# Side chains at the interface of a MIX23 minibinder

Target, protein MIX23: MAAPSGGVNCEEFAEFQELLKVMRTIDDRIVHELNTTVPTASFAGKIDASQTCKQLYESLMEAHASRDRVIKNCIAQTSSVVKQLREEREKNLDDLTLLKQLRKEQTKLKWMQSELNVEEVVNDRSWKVFNERCRIHFKPPKNE

Starting binder, 64 residues: QHLFSKRERKRPYETLGRLARRAAERGSENFFNAAMEAMGFFHAQDAEDQRYIEQAREYGKVFQ

Structure prediction before any mutation:
């Protein structure tokens, strides 16, 4: 853990990935409900497809916003650590430990930034399924 | 319903609780809140799930 930034959990990239892995299963669960519950809408009067689609829309919006916030917060914190290490290296150009620490944090930052690209793919797939299943039952506030 | 592993499905609260504890220990309120928000997307199925949720809530008192 880097001392200057204090107890920032994002220094543990494995825990960051573990959180995202769990949070992304929320989308799998929503997609499952979209593929099972919505197609059987009004099946023996068991469900209201419009209400179900509204709830699933809100759940997707909330889940995606939560993950986006986590990733961006961790990127900002890691970027700050990289900046600090660059400044320290400029003062201690012969310190190979600082150089190695800088390279590790730069690699971690690149890995975290790639999670935004993964998010875009995951989000696009979830919304595609939502639109296919719910377009005739629910109109989002901002239609695509 | 298709559940590839009931242990993996039950593990969300154990995993999220552990992550919340670590975040609280490090003073990372944003990461703690993210873990707790994630818990809200799942449904507790037994007393073990409830214990993980309750323990995580206790860790959050450091941010009050």

The site on MIX23 is mostly helical. Target L19, V22, M23 and I26 form a hydrophobic strip, with acidic E11, E15 and E18 at one end, R29 at the other, and E62, S66, R69 and V70 alongside. The binder covers it with two helices.

All structures and effects described here come from computation, and none was measured in an experiment. Mutations are in the binder, and each mutant is built on and compared with the best design so far.

## The acidic edge and the hydrophobic strip

What does R26Y do in helix 1, where the arginine only grazes target N9 and E12? It is computed to be unfavorable and is dropped. The tyrosine rests against target N9, and neighboring residues gain contacts, so the contacts do not explain the result.

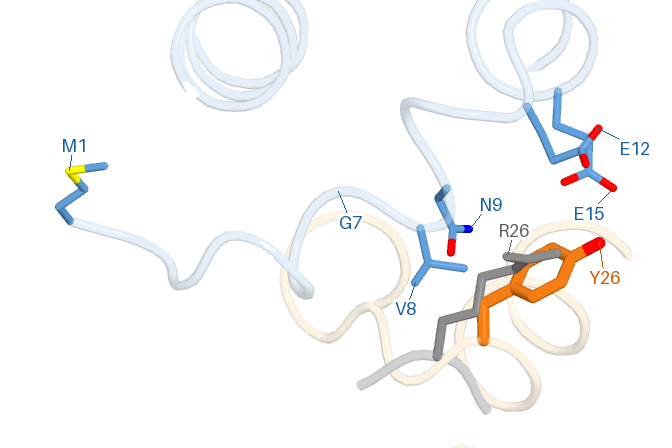
R26Y near target N9 and E12, with the old side chain gray, the new one orange and target residues blue. Only one of the repeated predictions is pictured each time, with dashes for its possible hydrogen bonds; the text follows the consensus of the predictions, so the two can differ.

What if the same arginine is shortened by R26N? The modelled interface improves, and this becomes the best design so far. The asparagine forms a hydrogen bond with target E11, probably worth more than the arginine's glancing contacts.

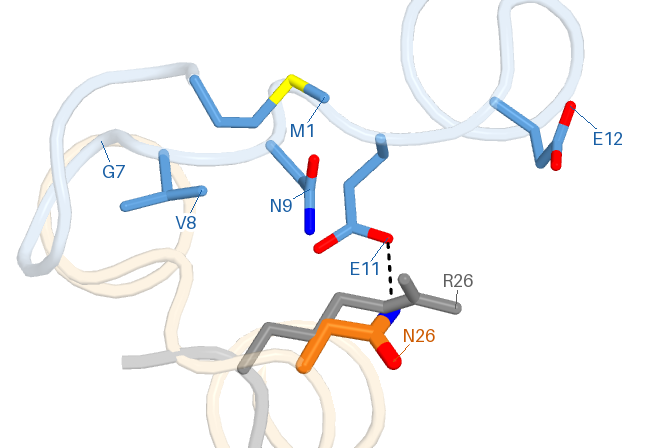
R26N with target N9, E11 and E12.

How does N26R/A35V/F41L fare? Binder N26 bonds to target E11, while in helix 2, A35 brushes target L19 and F41 lies against target I26, E62 and A63. The mutant is a better predicted binder, and all three mutations are carried forward. R26 now forms a salt bridge with target E15, V35 packs against target L19, and L41 still meets target I26 and E62. Charge pairing and fuller packing may both help, but their effects cannot be separated.

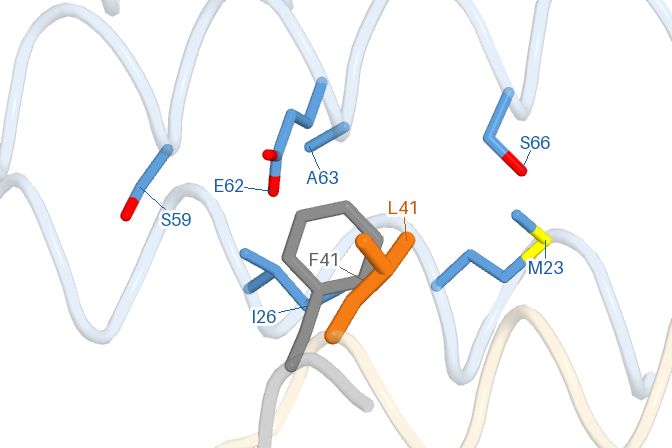
F41L among target I26, E62 and A63.

Does F4M/S28A matter in the loops, where F4 touches target H32 and S28 skims target N9? It is predicted to be neutral and is not kept. The methionine finds no lasting partner, and the alanine is as marginal as the serine, suggesting that neither position contributes much here.

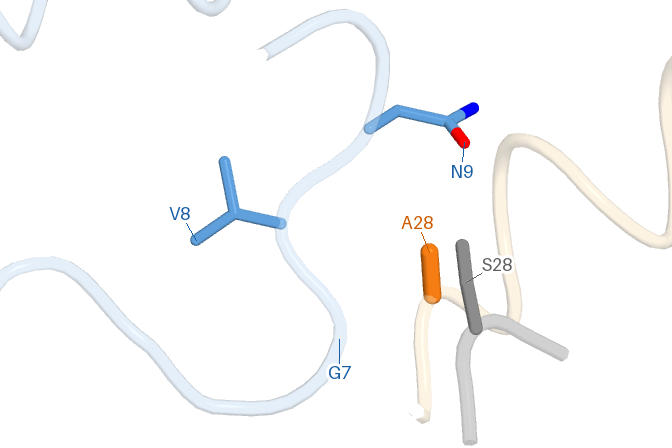
S28A beside target G7, V8 and N9.

What comes of L41M, which replaces the leucine on target I26 and E62? The predicted effect is negative, so leucine stays. Methionine keeps both contacts and adds target A63 and S66. The cost of ordering a flexible side chain may outweigh that extra reach.

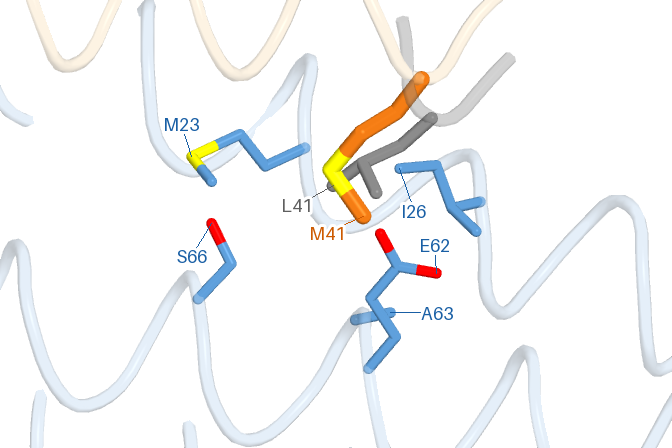
L41M with target I26, E62, A63 and S66.

## Helix 2 over target V22 and I26

What happens when F42E puts a charge in place of the ring covering target V22, I26 and R29? The modelled interface deteriorates sharply, and the mutation is discarded. Glutamate makes a salt bridge with target R29 but leaves the two hydrophobic residues. An ion pair appears to be poor compensation for that packing.

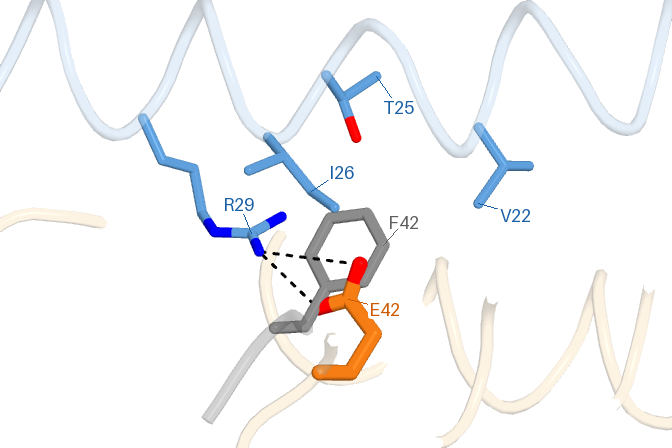
F42E facing target V22, I26 and R29.

And F31E/A34I/F42Y? Besides F42, it changes F31, which lies on target E15 and L19, and A34, which hardly reaches target L19. This is a far poorer predicted binder and is set aside. It cannot be placed reliably on the target, so its contacts are unknown. An acid near target E15 and L19 is one plausible cause, but no mutation is isolated.

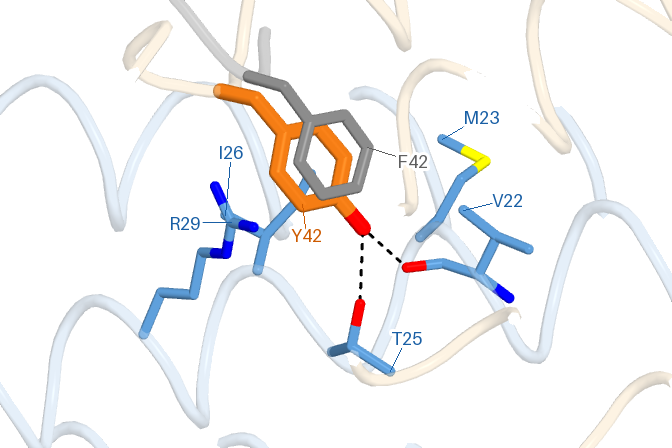
F42Y with target V22, M23, I26 and R29.

How does a larger ring, F42W, compare with phenylalanine on target V22, I26 and R29? It is computed to be strongly unfavorable, and F42 remains. Tryptophan touches the same residues plus target T25, so lost contacts are not the explanation. Its bulk may fit the surface less well.

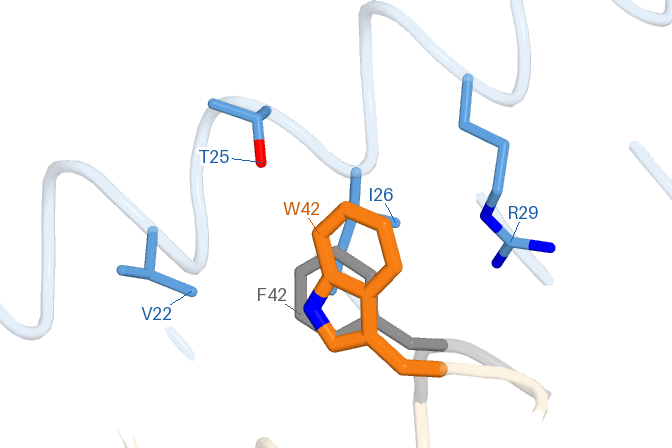
F42W against target V22, T25, I26 and R29.

## The N-terminal loop and the two helices

What does P12A/N30T change? P12 in helix 1 only skirts target V22, T25 and R29, as N30 in helix 2 does target S5 and V8. The pair is predicted to be beneficial and joins the best design so far. A12 just brushes target V22, while T30 packs against target Q77. The binder also shifts: L3 meets target I30 and makes a backbone hydrogen bond with target R29, F4 reaches target I26, and F42 leaves target R29. The gain may come from this repositioning, though neither mutation can be credited alone.

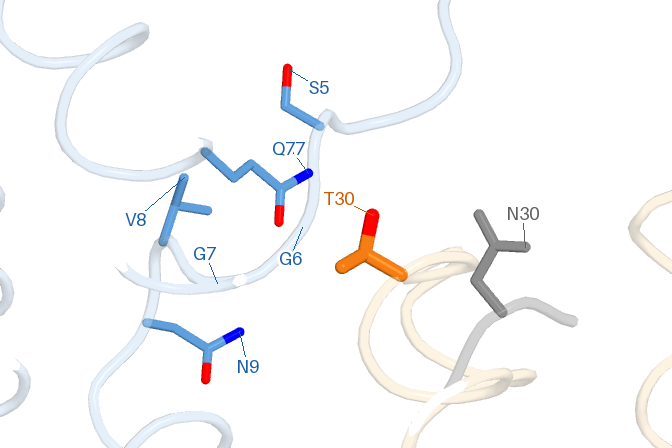
N30T with target S5, V8 and Q77.

Does Q1T make a difference at the tip of the loop, where glutamine rests on target Q55? The modelled interface is about as good as before, and Q1 stays. Threonine makes the same contact, which seems undemanding.

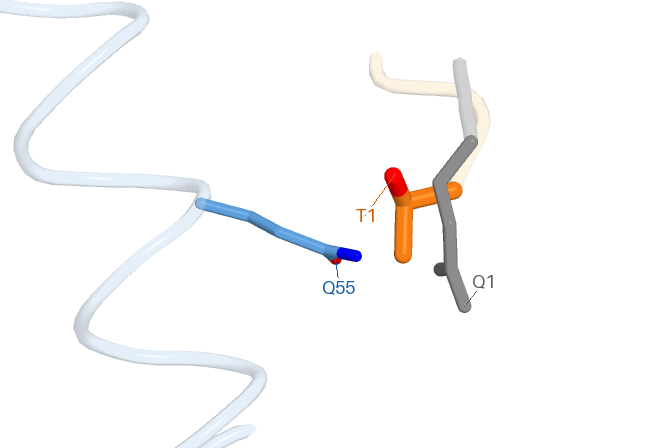
Q1T next to target Q55.

What about L19H/R22K in helix 1? Binder L19 lies across target E15, E18 and L19, and R22 forms a salt bridge with target E15. The predicted effect is neutral, and neither mutation is kept. Histidine hydrogen-bonds to target E15, but lysine makes only faint contact, and binder T15 and R18 lose their partners. New packing by binder L3, S28 and F31 may balance the losses.

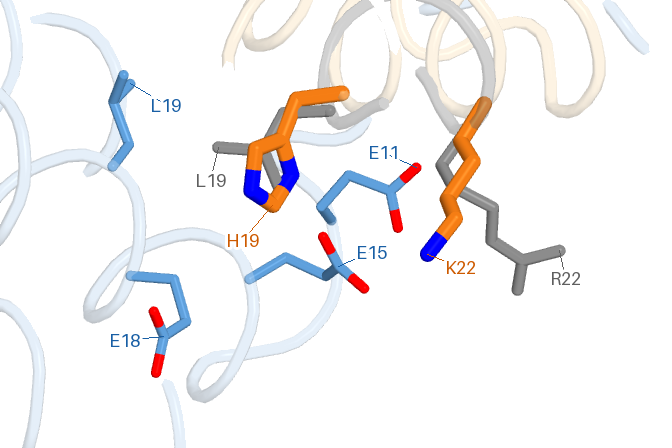
L19H/R22K opposite target E11, E15, E18 and L19.

How does L3M/A34T/L41E turn out? L3 contacts target R29 and I30, A34 sits on target V70, and L41 touches target I26, E62 and S66. The mutant is a poorer predicted binder and is dropped. M3 and T34 preserve their contacts, but E41 brings a negative charge close to target E62, and binder E37 loses its hydrogen bond to target S66. Repulsion is a likely contributor, although L41E is not tested alone.

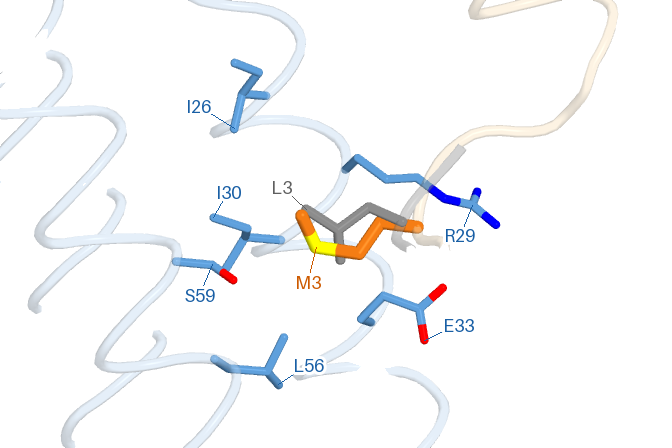
L3M near target R29, I30 and E33.

What follows from L3F/R18K/L19A? L3 meets target R29 and I30, R18 pairs with target E18, and binder L19 covers target E15, E18 and L19. The combination is computed to be neutral and is not adopted. F3 keeps the backbone bond and reaches target E33, Q55, L56 and S59, while K18 and A19 disengage. The loop's wider contact, with a new salt bridge from binder E8 to target R29, may offset what helix 1 gives up.

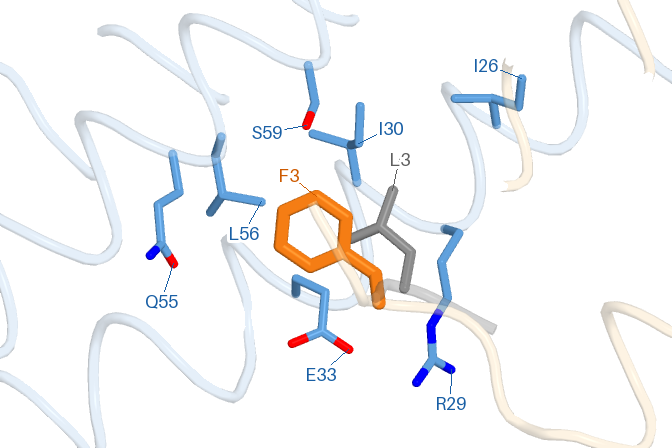
L3F among target R29, E33, Q55, L56 and S59.

## The face of helix 2 and the polar rim

What does S28N/L41M do, given that S28 has no stable partner and L41 touches target I26, E62 and S66? Predicted binding is essentially unchanged, so neither is retained. N28 hydrogen-bonds to target E11, and M41 adds target A63. The new bond may cancel the earlier cost of methionine, or the shifted binder may accommodate it better.

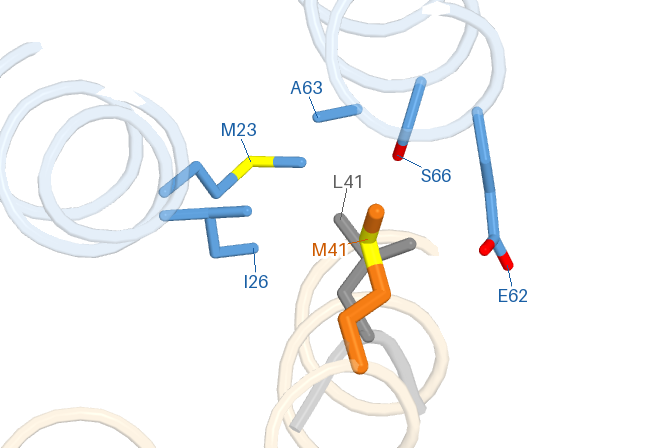
L41M beside target M23, I26, E62, A63 and S66.

How does the interface respond to F4Y/R26E/A38I? F4 lies on target I26 and R29, R26 bridges to target E11 and E15, and A38 sits against target M23. The mutant is predicted to be highly deleterious and is discarded. Y4 keeps its partners, E26 faces two acids, and I38 spreads onto target L19 and V70 as well as M23. Repulsion, crowding or both could be responsible.

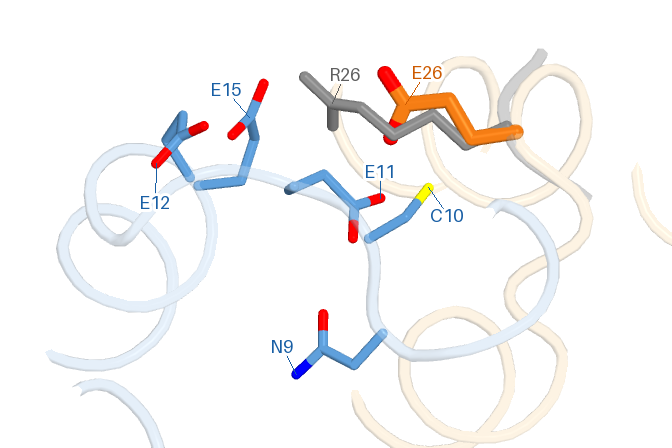
R26E near target E11, E12 and E15.

What is the effect of E14I/T30N/H43Q? E14 in helix 1 has no regular contact, T30 rests on target Q77, and loop residue H43 grazes target E62. The modelled interface holds level, and the mutations are left behind. I14 and Q43 make no lasting contact, and N30 scarcely reaches target Q77. Threonine therefore seems dispensable, though a new salt bridge from binder E8 to target R29 could mask a loss.

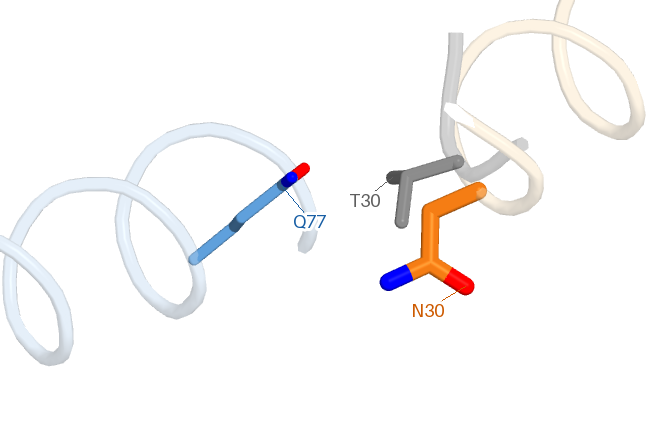
T30N beside target Q77.

What of L16M/A38F, where L16 in helix 1 touches target V22 and A38 touches target M23? The predicted effect is strongly negative, and both are rejected. M16 moves to target L19, while F38 contacts target L19, L20, M23, R67 and V70. As with isoleucine, a bulky residue at 38 may hold the helices apart, though both were tried alongside other mutations.

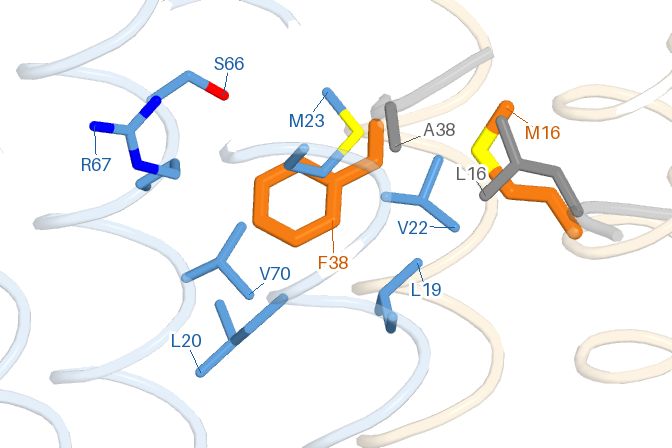
L16M/A38F with target L19, V22, M23 and V70.

How does E37H compare with the helix 2 glutamate, which hydrogen-bonds to target S66 and pairs with target R69? It is predicted to be neutral, and E37 stays. Histidine keeps the hydrogen bond without the salt bridge. Either that bridge adds little, or new contacts from binder Q1, F4 and E8 compensate.

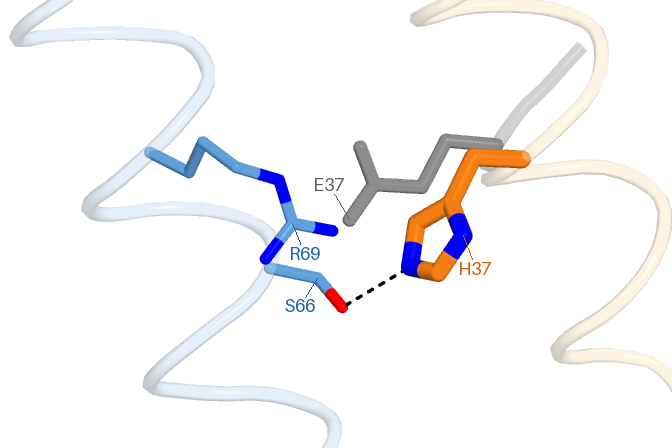
E37H facing target S66 and R69.

What does Q1Y/R26S/S28N bring? Q1 touches target Q55, R26 pairs with target E11 and E15, and S28 is unengaged. The mutant is a comparable predicted binder and is not carried forward. Y1 keeps target Q55 and adds a hydrogen bond to target E33, while S26 and N28 make only glancing contacts. That bond may help make up for the lost salt bridges.

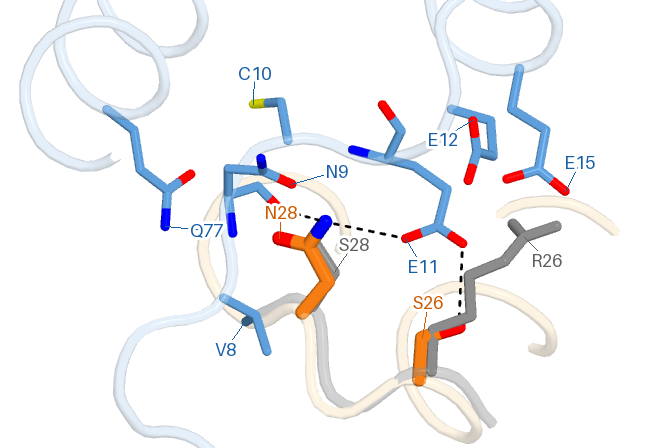
R26S/S28N near target V8, N9, E11, E15 and Q77.

## The whole interface

The best design overall differs from the start by P12A/N30T/A35V/F41L. It is a far better predicted binder, with a confidently modelled interface.

Its sequence: QHLFSKRERKRAYETLGRLARRAAERGSETFFNAVMEAMGLFHAQDAEDQRYIEQAREYGKVFQ

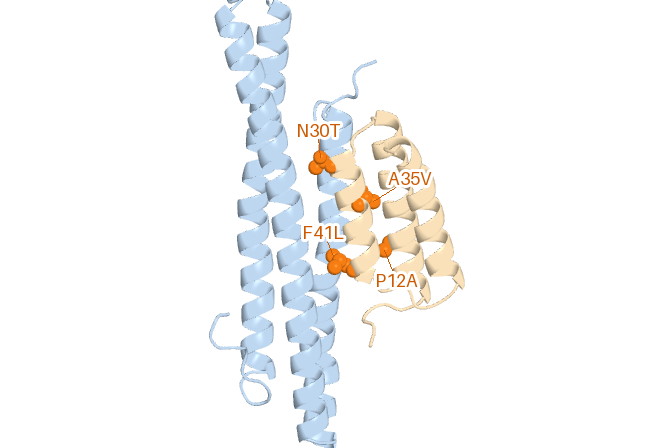
The final complex, with MIX23 pale blue, the binder pale orange and side chains that differ from the start as orange spheres.

What does MIX23 want from a binder? The predictions favor a closely fitted hydrophobic face on helix 2: F31 and V35 on target L19, a small A38 on target M23, L41 on target I26, and F42 on target V22 and I26. The evidence is clearest at 42, where phenylalanine far outperforms both glutamate and tryptophan. Binder T15 and L16 add cover over target V22, and nonpolar L3 and F4 extend the interface to target R29 and I30.

The rim is more forgiving. Binder R18, R22 and R26 complement the target's acidic edge, and E37 meets target S66 and R69, yet each can be replaced without predicted loss in mutants that gain contacts elsewhere. The predictions argue against acids at binder positions 26, 41 and perhaps 31, and against bulk at 38, although these warnings rest on combined mutations. Throughout, they favor suitable size and charge over a side chain that merely touches more of the target.